Substitutions in a nanobody directed at a PARP catalytic domain

A tyrosine on one strand of the target lies where CDR1 and CDR3 of the starting nanobody meet, with nonpolar side chains to one side and a loop rich in hydroxyl groups to the other. The target is a PARP catalytic domain-containing protein from Clupeocephala. None of these nanobodies has been made or assayed, and all structures and binding effects are computed.

Target sequence: KEFFIDEKEFFDPDYDFDFTNLSDSADCMRGNETYERPKGWYRMALKVKGKYPEGDAWLGTNGWRSNSVPGEWPVSYHGTGLEGERGIISSHYKAGDGQVYGRGIYSTPELHEAEKYSKTFTSGSTGKTYTVIMQNRINPKKRQICDKYWLIPVPEGTSADEEKRIVESSIRPYGVLIKE

Starting nanobody: QVQLQESGGGLVQPGGSLRLSCAASGFTSSIIGTGWFRQAPGKEREFVAASNRSGRRTNYADSVKGRFTISTDNAKNTVYLQMNSLNSGDTAVYYCAAEALFILKGFILIFDTYWGQGTQVTVSS

Co-folded model of the target and the binder:
């Protein structure tokens, strides 16, 4: 697929987090849901503060991760697949056909469920292997809870522009998780 | 979009030590791992050492274990290879490598590998 350099998402290293080395046993709450911290993963944080006109409440106060802030969204995970033979991994927040609980964007609060369907990428240049998972906040007023999955419905026939608008109001990535 | 420049190569006696440096510039916040490779004349490029972004997970080729140490200085965006107890089998051009992850809108992830130009290390008696 084509790369649009002017459309690059920027990382925010101040909010990176190394979950591979923390034995923090305290479970957390985010948006009235249990937050399964991604132990064993490294987070490259996305630059998301100030990105939306409604402010940052969906993300929690000043990036602090607790359930004490009204309006914050719970955490979900979205797996990644490979497109093409090498060097391109996509996590499309785009509705697919033939989905079990209807057409829409699927994510899950359960990290291992998202990992189950993600592909391992091996660098042809260095031989290192990686698995990548997207970490999101998802609007609890927009999701449907379907067993292990939280679904943002996107009706058949929705235009590409409207689907993008639905996604932006419903599910927002804030970290890219990497496991080696 | 990531540029790497090695330095610190040179001529050294057997048993000696040398420290290679690799300065990174450009989109260094996208780097997820770094490493060192080497290539002797007539041989294929071979793995020497690698480090993850945090510096806490490292691995080494068996031929250099215990003698070489990879490290990073995040304030300087610089990766080092400390080479001790050098022998003639270590003579090679040493290359710094970085793997970078870029994310585009629509959340398309691109892995890319960047290489330095190499620095010559020669161990001679």
């Amino acid at each position: 697929k084509e790369f649009f350099i002017d459309e690059k998402e920027f990382f925010d290293p101040d909010y990176d987090f190394d979950f591979t080395n923390l034995s923090d046993s305290a479970d957390c709450m985010r948006g009235n849901e249990t937050y399964e911290r991604p132990k064993g993963w490294y987070r490259m944080a996305l630059k998301v503060k100030g990105k939306y006109p409604e402010g940052d409440a969906w993300l929690g106060t000043n990036g602090w991760r607790s359930n004490s802030v009204p309006g914050e969204w719970p955490v979900s995970y979205h797996g990644t697949g490979l497109e093409g033979e090498r060097g391109i991994i996509s996590s499309h927040y785009k509705a697919g056909d033939g989905q079990v609980y209807g057409r829409g964007i699927y994510s899950t609060p359960e990290l291992h469920e998202a990992e189950k369907y993600s592909k391992t990428f091996t660098s042809g240049s260095t031989g290192k292997t990686y698995t990548v998972i997207m970490q999101n906040r998802i609007n609890p007023k927009k999701r449907q809870i379907c067993d292990k999955y939280w679904l943002i419905p996107v009706p058949e026939g929705t235009s590409a522009d409207e689907e993008k608008r639905i996604v932006e109001s419903s599910i927002r990535p804030y970290g890219v998780l990497i496991k080696e | 979009q990531v540029q790497l420049q090695e330095s610190g190569g040179g001529l050294v006696q057997p048993g000696g030590s040398l420290r290679l440096s690799c300065a990174a510039s450009g989109f260094t916040s996208s780097i997820i791992g770094t490493g060192w490779f080497r290539q002797a004349p007539g041989k294929e490029r071979e793995f020497v050492a690698a480090s993850n972004r945090s510096g806490r997970r490292t691995n080494y080729a068996d031929s250099v274990k215990g003698r070489f140490t990879i490290s990073t200085d995040n304030a300087k965006n610089t990766v080092y290879l400390q080479m001790n107890s050098l022998n003639s089998g270590d003579t090679a051009v040493y290359y710094c490598a970085a793997e970078a992850l870029f994310i585009l809108k629509g959340f398309i992830l691109i892995f890319d590998t960047y290489w330095g130009q190499g620095t010559q290390v020669t161990v001679s008696s």

Residues are numbered sequentially along each chain, without an antibody numbering scheme. The tyrosine is the target's Tyr130. All substitutions are in the binder, and each design is built on and compared with the parent, the best sequence up to that point.

Design 1 is F27P+I32E+L101A. Binder Phe27 has no steady contact, Ile32 packs against target Met44, Tyr130 and Ile178, and Leu101 grazes the same patch. Against the parent, the variant is predicted to lose heavily on affinity. No reliable pose emerges. Placing a charge among nonpolar side chains is a plausible cause, although the substitutions are not separated.

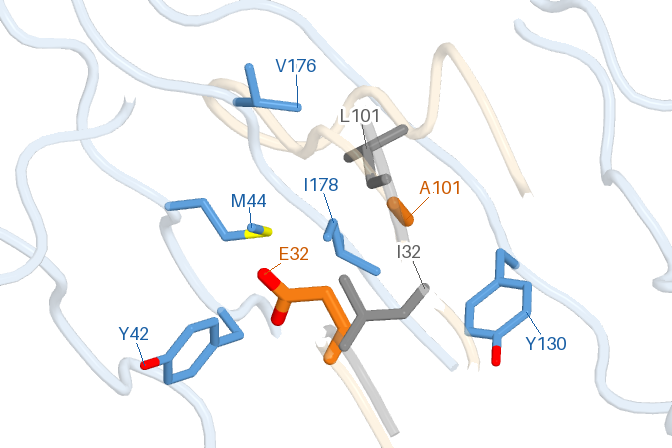
I32E+L101A laid onto the parent's pose near target Met44, Tyr130 and Ile178, with old side chains gray, new ones orange and target residues blue. Each close-up shows one of several predicted models, with close polar atoms joined by dashes; the text goes by what most predictions agree on, which may be fewer bonds.

Design 2, S30G, replaces a CDR1 serine that brushes target Phe11 and Met44. In terms of predicted binding, the variant is essentially unchanged. Glycine keeps both light contacts, so the hydroxyl appears to add little. The parent is retained.

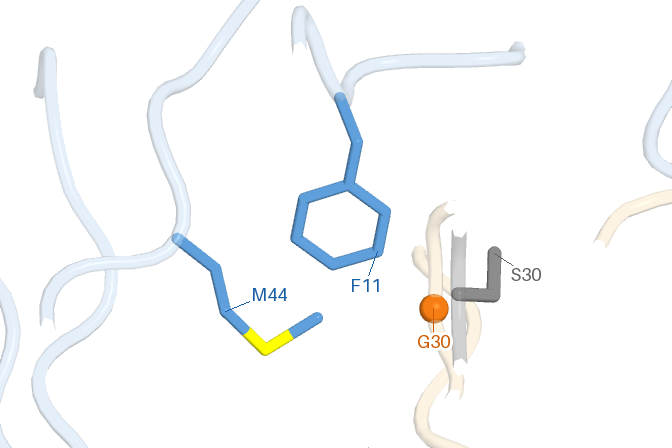
S30G beside target Phe11 and Met44.

Design 3 examines F111L, at a CDR3 residue resting on target Phe121 and Tyr130. Modelled binding is largely unaffected, and the parent stays. Leucine covers the same two rings, suggesting that this position need not be aromatic.

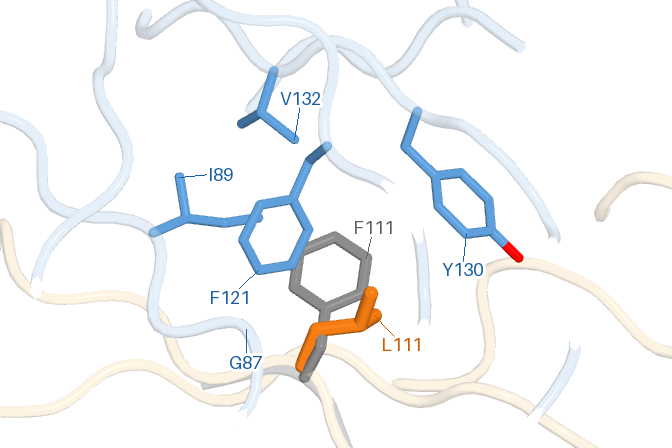
F111L with target Phe121, Tyr130 and Val132.

Design 4 is R57S+F107Y+I110K+F111L. Binder Arg57 grazes target Glu180, and Phe107 lies on Met134 and Pro173 with a backbone hydrogen bond to Ser91. Binder Ile110 touches target Phe3, while Phe111 sits as before. The variant wins on predicted affinity and becomes the parent. In a shifted pose, Tyr107 adds packing against target Ser91, His92 and Tyr93, Leu111 keeps both rings, and Ser57 and Lys110 make only glancing contacts. Binder Glu99 leaves target Thr126 and Tyr130. The wider contact at 107 may help, but it is not tested alone.

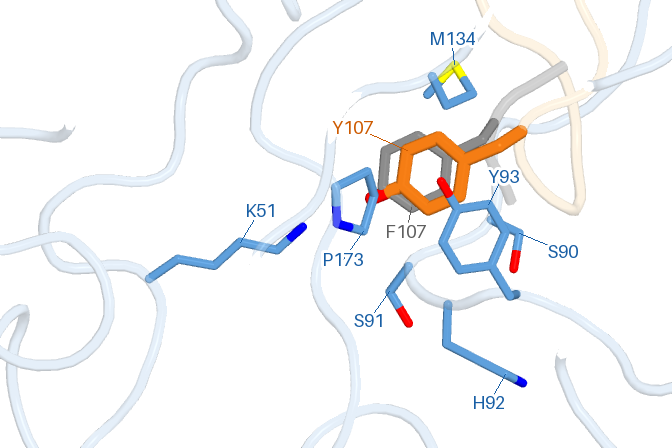
F107Y among target Ser91, His92, Tyr93, Met134 and Pro173.

Design 5, G33E, adds a side chain at a CDR1 position with no steady contact. Predicted binding is improved, and this design becomes the parent. The pose shifts, and Glu33 hydrogen-bonds to target Ser123, Thr126 and Tyr130 and forms a salt bridge with Lys128. A carboxylate probably suits this cluster of hydroxyl donors beside a positive charge, part of which binder Glu99 has vacated.

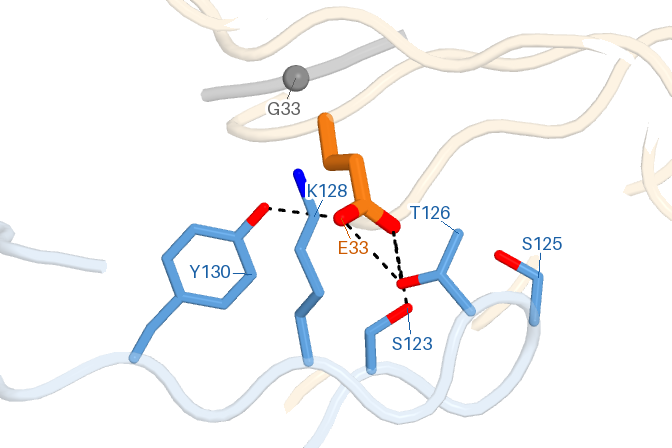
G33E with target Ser123, Thr126, Lys128 and Tyr130.

Design 6 examines G26T+L101H+K110Y. Binder Gly26 has no steady partner, Leu101 packs against target Met44, and Lys110 skims Phe121. Computed binding is sharply diminished, and the set is discarded. The pose is too uncertain to interpret, though a polar histidine may sit poorly where leucine meets methionine.

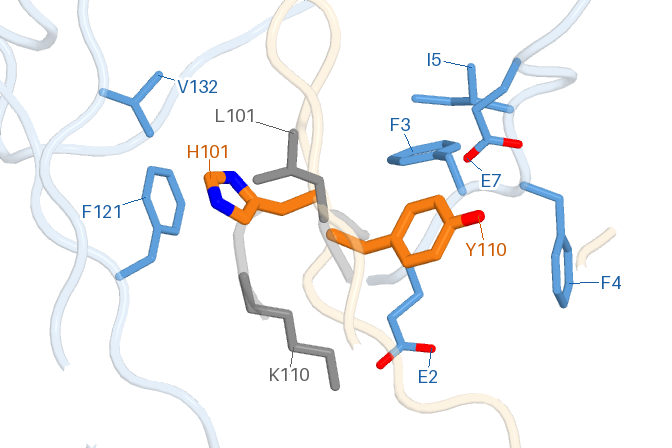
L101H+K110Y with target Phe3, Phe4, Phe121 and Val132.

Design 7 is S54D+N59S+L111F. Binder Ser54 lies against target Tyr42, Asn59 hydrogen-bonds to Lys128, and Leu111 contacts Phe121 and Thr122. Relative to the parent, the variant loses on predicted affinity and is dropped. Asp54 approaches target Asp18, Ser59 cannot keep the bond to Lys128, and the shifted CDR2 gives up its bonds to Glu180. Charge repulsion and lost bonds are likelier causes than Phe111, which still packs against target Phe121.

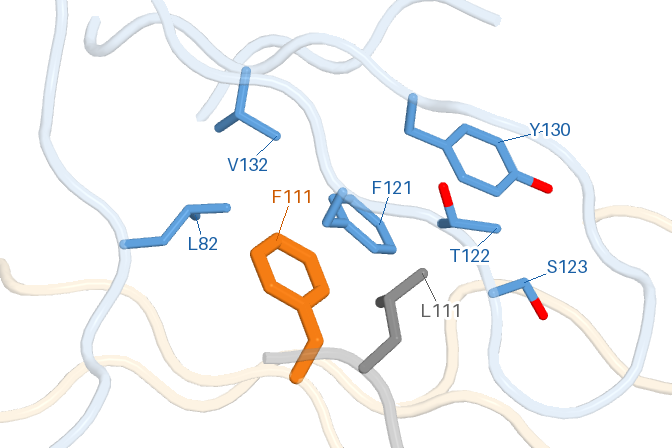
L111F with target Leu82, Phe121, Thr122 and Val132.

Design 8 is G26R+E33P+I108Y. Binder Gly26 lacks a steady contact, Glu33 holds the hydroxyl cluster, and Ile108 packs against target Ile89, Phe121 and Val176. Binding is predicted to be severely impaired, so the parent stands. No dependable pose is found. Proline cannot supply the bonds of Glu33, and tyrosine may crowd the space at 108.

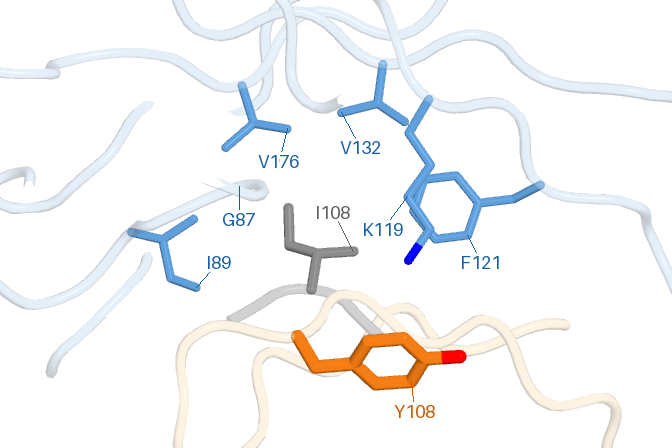
I108Y laid onto the parent's pose near target Ile89, Phe121 and Val176.

Design 9 examines L104G, at a CDR3 position without a steady contact in the parent. Predicted binding is about the same, and the substitution is not kept. Glycine also finds no partner, and a shift in pose trades some contacts for others. The leucine seems dispensable.

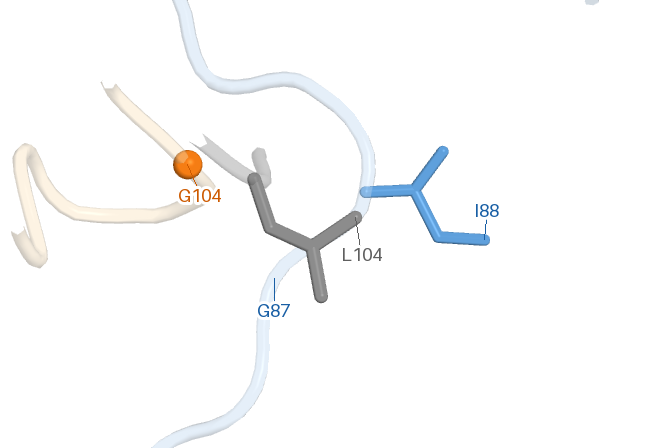
L104G near target Gly87 and Ile88, with the parent laid onto the new pose.

Design 10 is I32L+R56H+L104F. Binder Ile32 occupies the target's Met44, Tyr130 and Ile178 patch, Arg56 rests on Asn21, and Leu104 is free. The variant is predicted to lose badly to the parent on affinity and is set aside. His56 hydrogen-bonds to target Asn21 and Phe104 reaches Phe3, but binder residues 32, 53 and 101 all lose Met44. Uncovering this methionine may outweigh the new contacts.

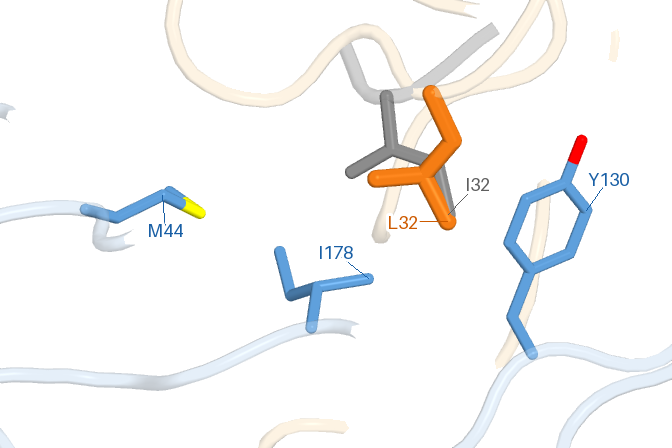
I32L with target Met44, Tyr130 and Ile178.

Design 11 is E33L+E99S+G106Y+Y107W. Binder Glu33 and Glu99 bond to the target's Ser123 to Tyr130 segment, Gly106 pairs with the Ile89 backbone, and Tyr107 has only light contacts in this parent. Modelled binding is greatly impaired, leaving the parent in place. Leu33 still packs against target Thr126 and Tyr130 but lacks the side-chain hydrogen bonds and salt bridge. Ser99 keeps some bonds, Tyr106 loses the backbone pairing, and Trp107 reaches target His78, Ile171 and Pro173. The added packing apparently cannot offset the polar losses.

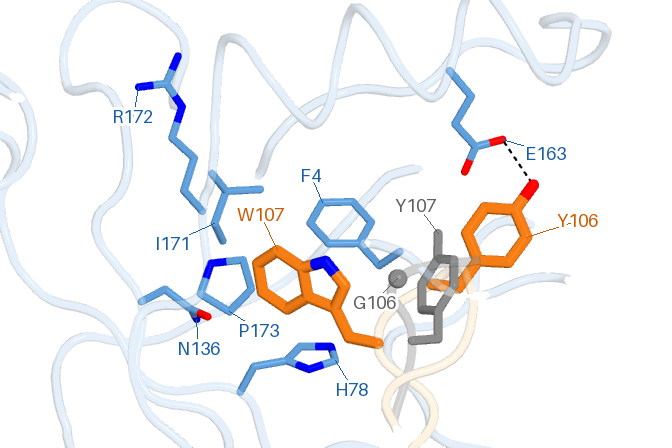
G106Y+Y107W near target His78, Ile171 and Pro173, with the parent laid onto the new pose.

Design 12 examines S29V, at a CDR1 serine lying against target Phe11. Predicted binding is diminished, and serine is retained. Val29 contacts target Glu7 and Pro13 instead, while binder Asn59 loses its bond to Lys128 and Ile108 leaves Phe121. The branched side chain may push the binder into a less favorable pose.

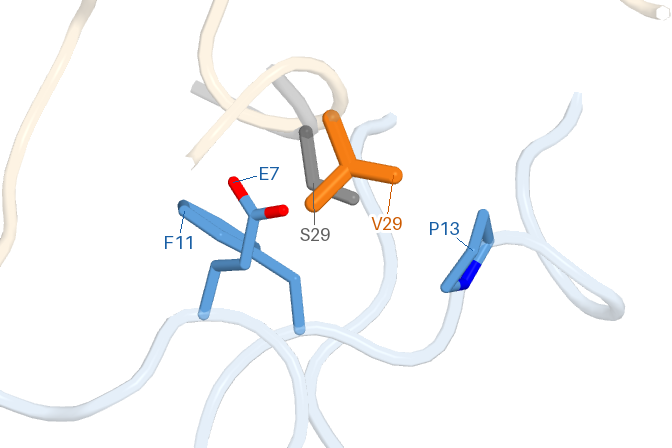
S29V with target Glu7, Phe11 and Pro13.

Design 13, L111I, alters the residue packed against target Phe121 and Thr122. Against the parent, it loses on computed affinity and is not adopted. Ile111 contacts target Phe121 and Tyr130, while binder Glu33 loses its bonds to Ser123 and Thr126 and nears the like charge of Glu180. Branching close to the backbone, which leucine and phenylalanine both lack, may disturb this neighboring network.

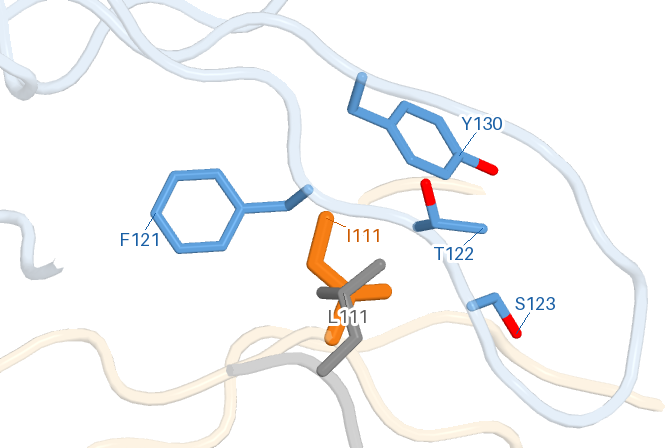
L111I with target Phe121, Thr122, Ser123 and Tyr130.

Design 14 is S30K+E33Y+G106Q. Binder Ser30 touches target Phe11, Glu33 engages the hydroxyl cluster and Lys128, and Gly106 bonds to the Ile89 backbone. Binding is expected to be strongly impaired, and the parent is kept. No credible pose results. Loss of the carboxylate at 33 is a reasonable suspect, although, as in designs 8 and 11, other substitutions accompany it.

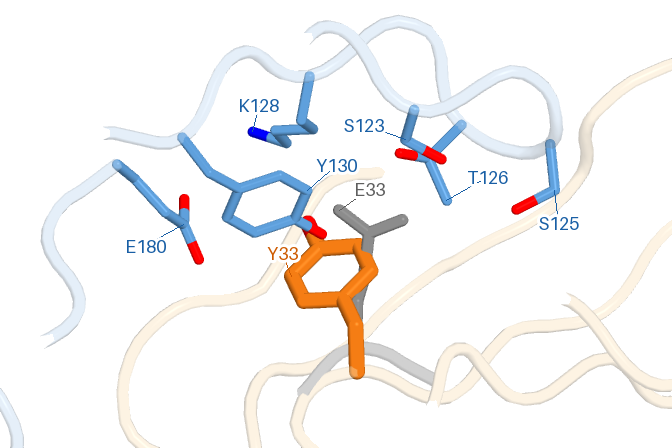
E33Y with target Ser123, Thr126, Lys128 and Tyr130.

Design 15 examines S30G+S54T+K105P. Binder Ser30 contacts target Phe11, Ser54 contacts Tyr42, and Lys105 only brushes Glu2 and Ser90. Predicted binding is enhanced, and the variant becomes the parent. Pro105 settles against target Ser90, Thr54 stays on Tyr42, and Gly30 touches lightly. As the pose shifts, binder Arg53 bonds to target Tyr42, Tyr107 packs against Pro173, and Leu109 meets Val132. Proline may stiffen CDR3 in a useful shape, but its contribution is not isolated.

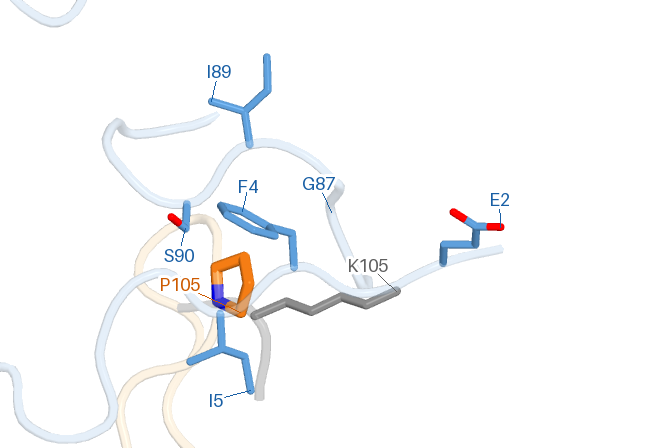
K105P with target Glu2, Ile89 and Ser90.

Design 16, I108P, changes a CDR3 residue that now packs against target Gly84. The variant loses to the parent on predicted affinity and is dropped. Pro108 only skims target Glu85, and binder Tyr107 leaves Pro173. A proline at this point probably bends the loop away from those contacts.

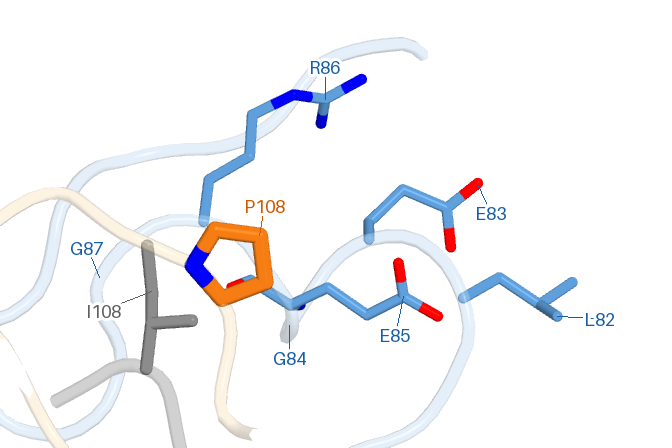
I108P beside target Glu83, Gly84 and Glu85.

Design 17, F102L, replaces a CDR3 residue with no steady contact. Predicted binding is effectively unchanged, and the parent stays. Leucine likewise finds no partner, consistent with a position outside the interface.

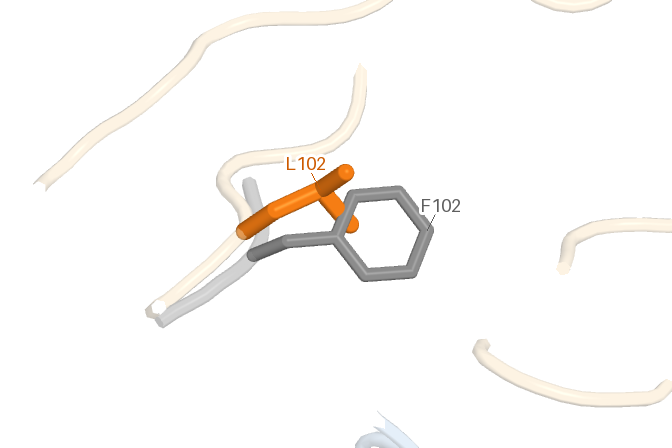
F102L, with no target residue close enough to be drawn.

The best design overall is design 15, which carries S30G+G33E+S54T+R57S+K105P+F107Y+I110K+F111L. It is predicted to bind far better than the starting nanobody, and its interface is modelled with confidence.

Final sequence: QVQLQESGGGLVQPGGSLRLSCAASGFTSGIIETGWFRQAPGKEREFVAASNRTGRSTNYADSVKGRFTISTDNAKNTVYLQMNSLNSGDTAVYYCAAEALFILPGYILKLDTYWGQGTQVTVSS

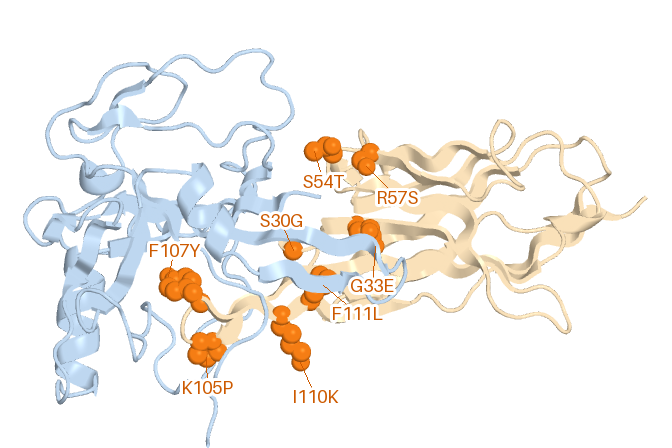
The final complex, with the target pale blue, the binder pale orange and side chains that differ from the start shown as orange spheres.

The predictions favor a binder that satisfies the target's hydroxyl-rich loop while covering the nonpolar surface beside it. Glutamate at binder position 33, the only substitution to improve predicted binding alone, bonds to target Ser123, Thr126 and Tyr130, and Glu99 adds bonds to Ser123 and Ser125. The nonpolar surface takes aliphatic side chains: Ile32 on target Met44, Tyr130 and Ile178, Leu101 and Leu111 on Phe121, and Leu109 on Leu82 and Val132. Binder Tyr107 supplies a ring for target Met134 and Pro173 and a hydrogen bond to Lys51. In CDR2, Arg53 and Arg56 pair with target Asp16 and Asp18, while Asn52 and Ser57 bond to Glu180.

The models tolerate smaller residues at binder positions 30, 102 and 104, and accommodate proline at 105. They disfavor valine at 29, proline at 108 and isoleucine at 111. On the weaker evidence of combined substitutions, they also argue against replacing Glu33, Ile32, Leu101 or Gly106, and against an acidic residue at 54 next to target Asp18.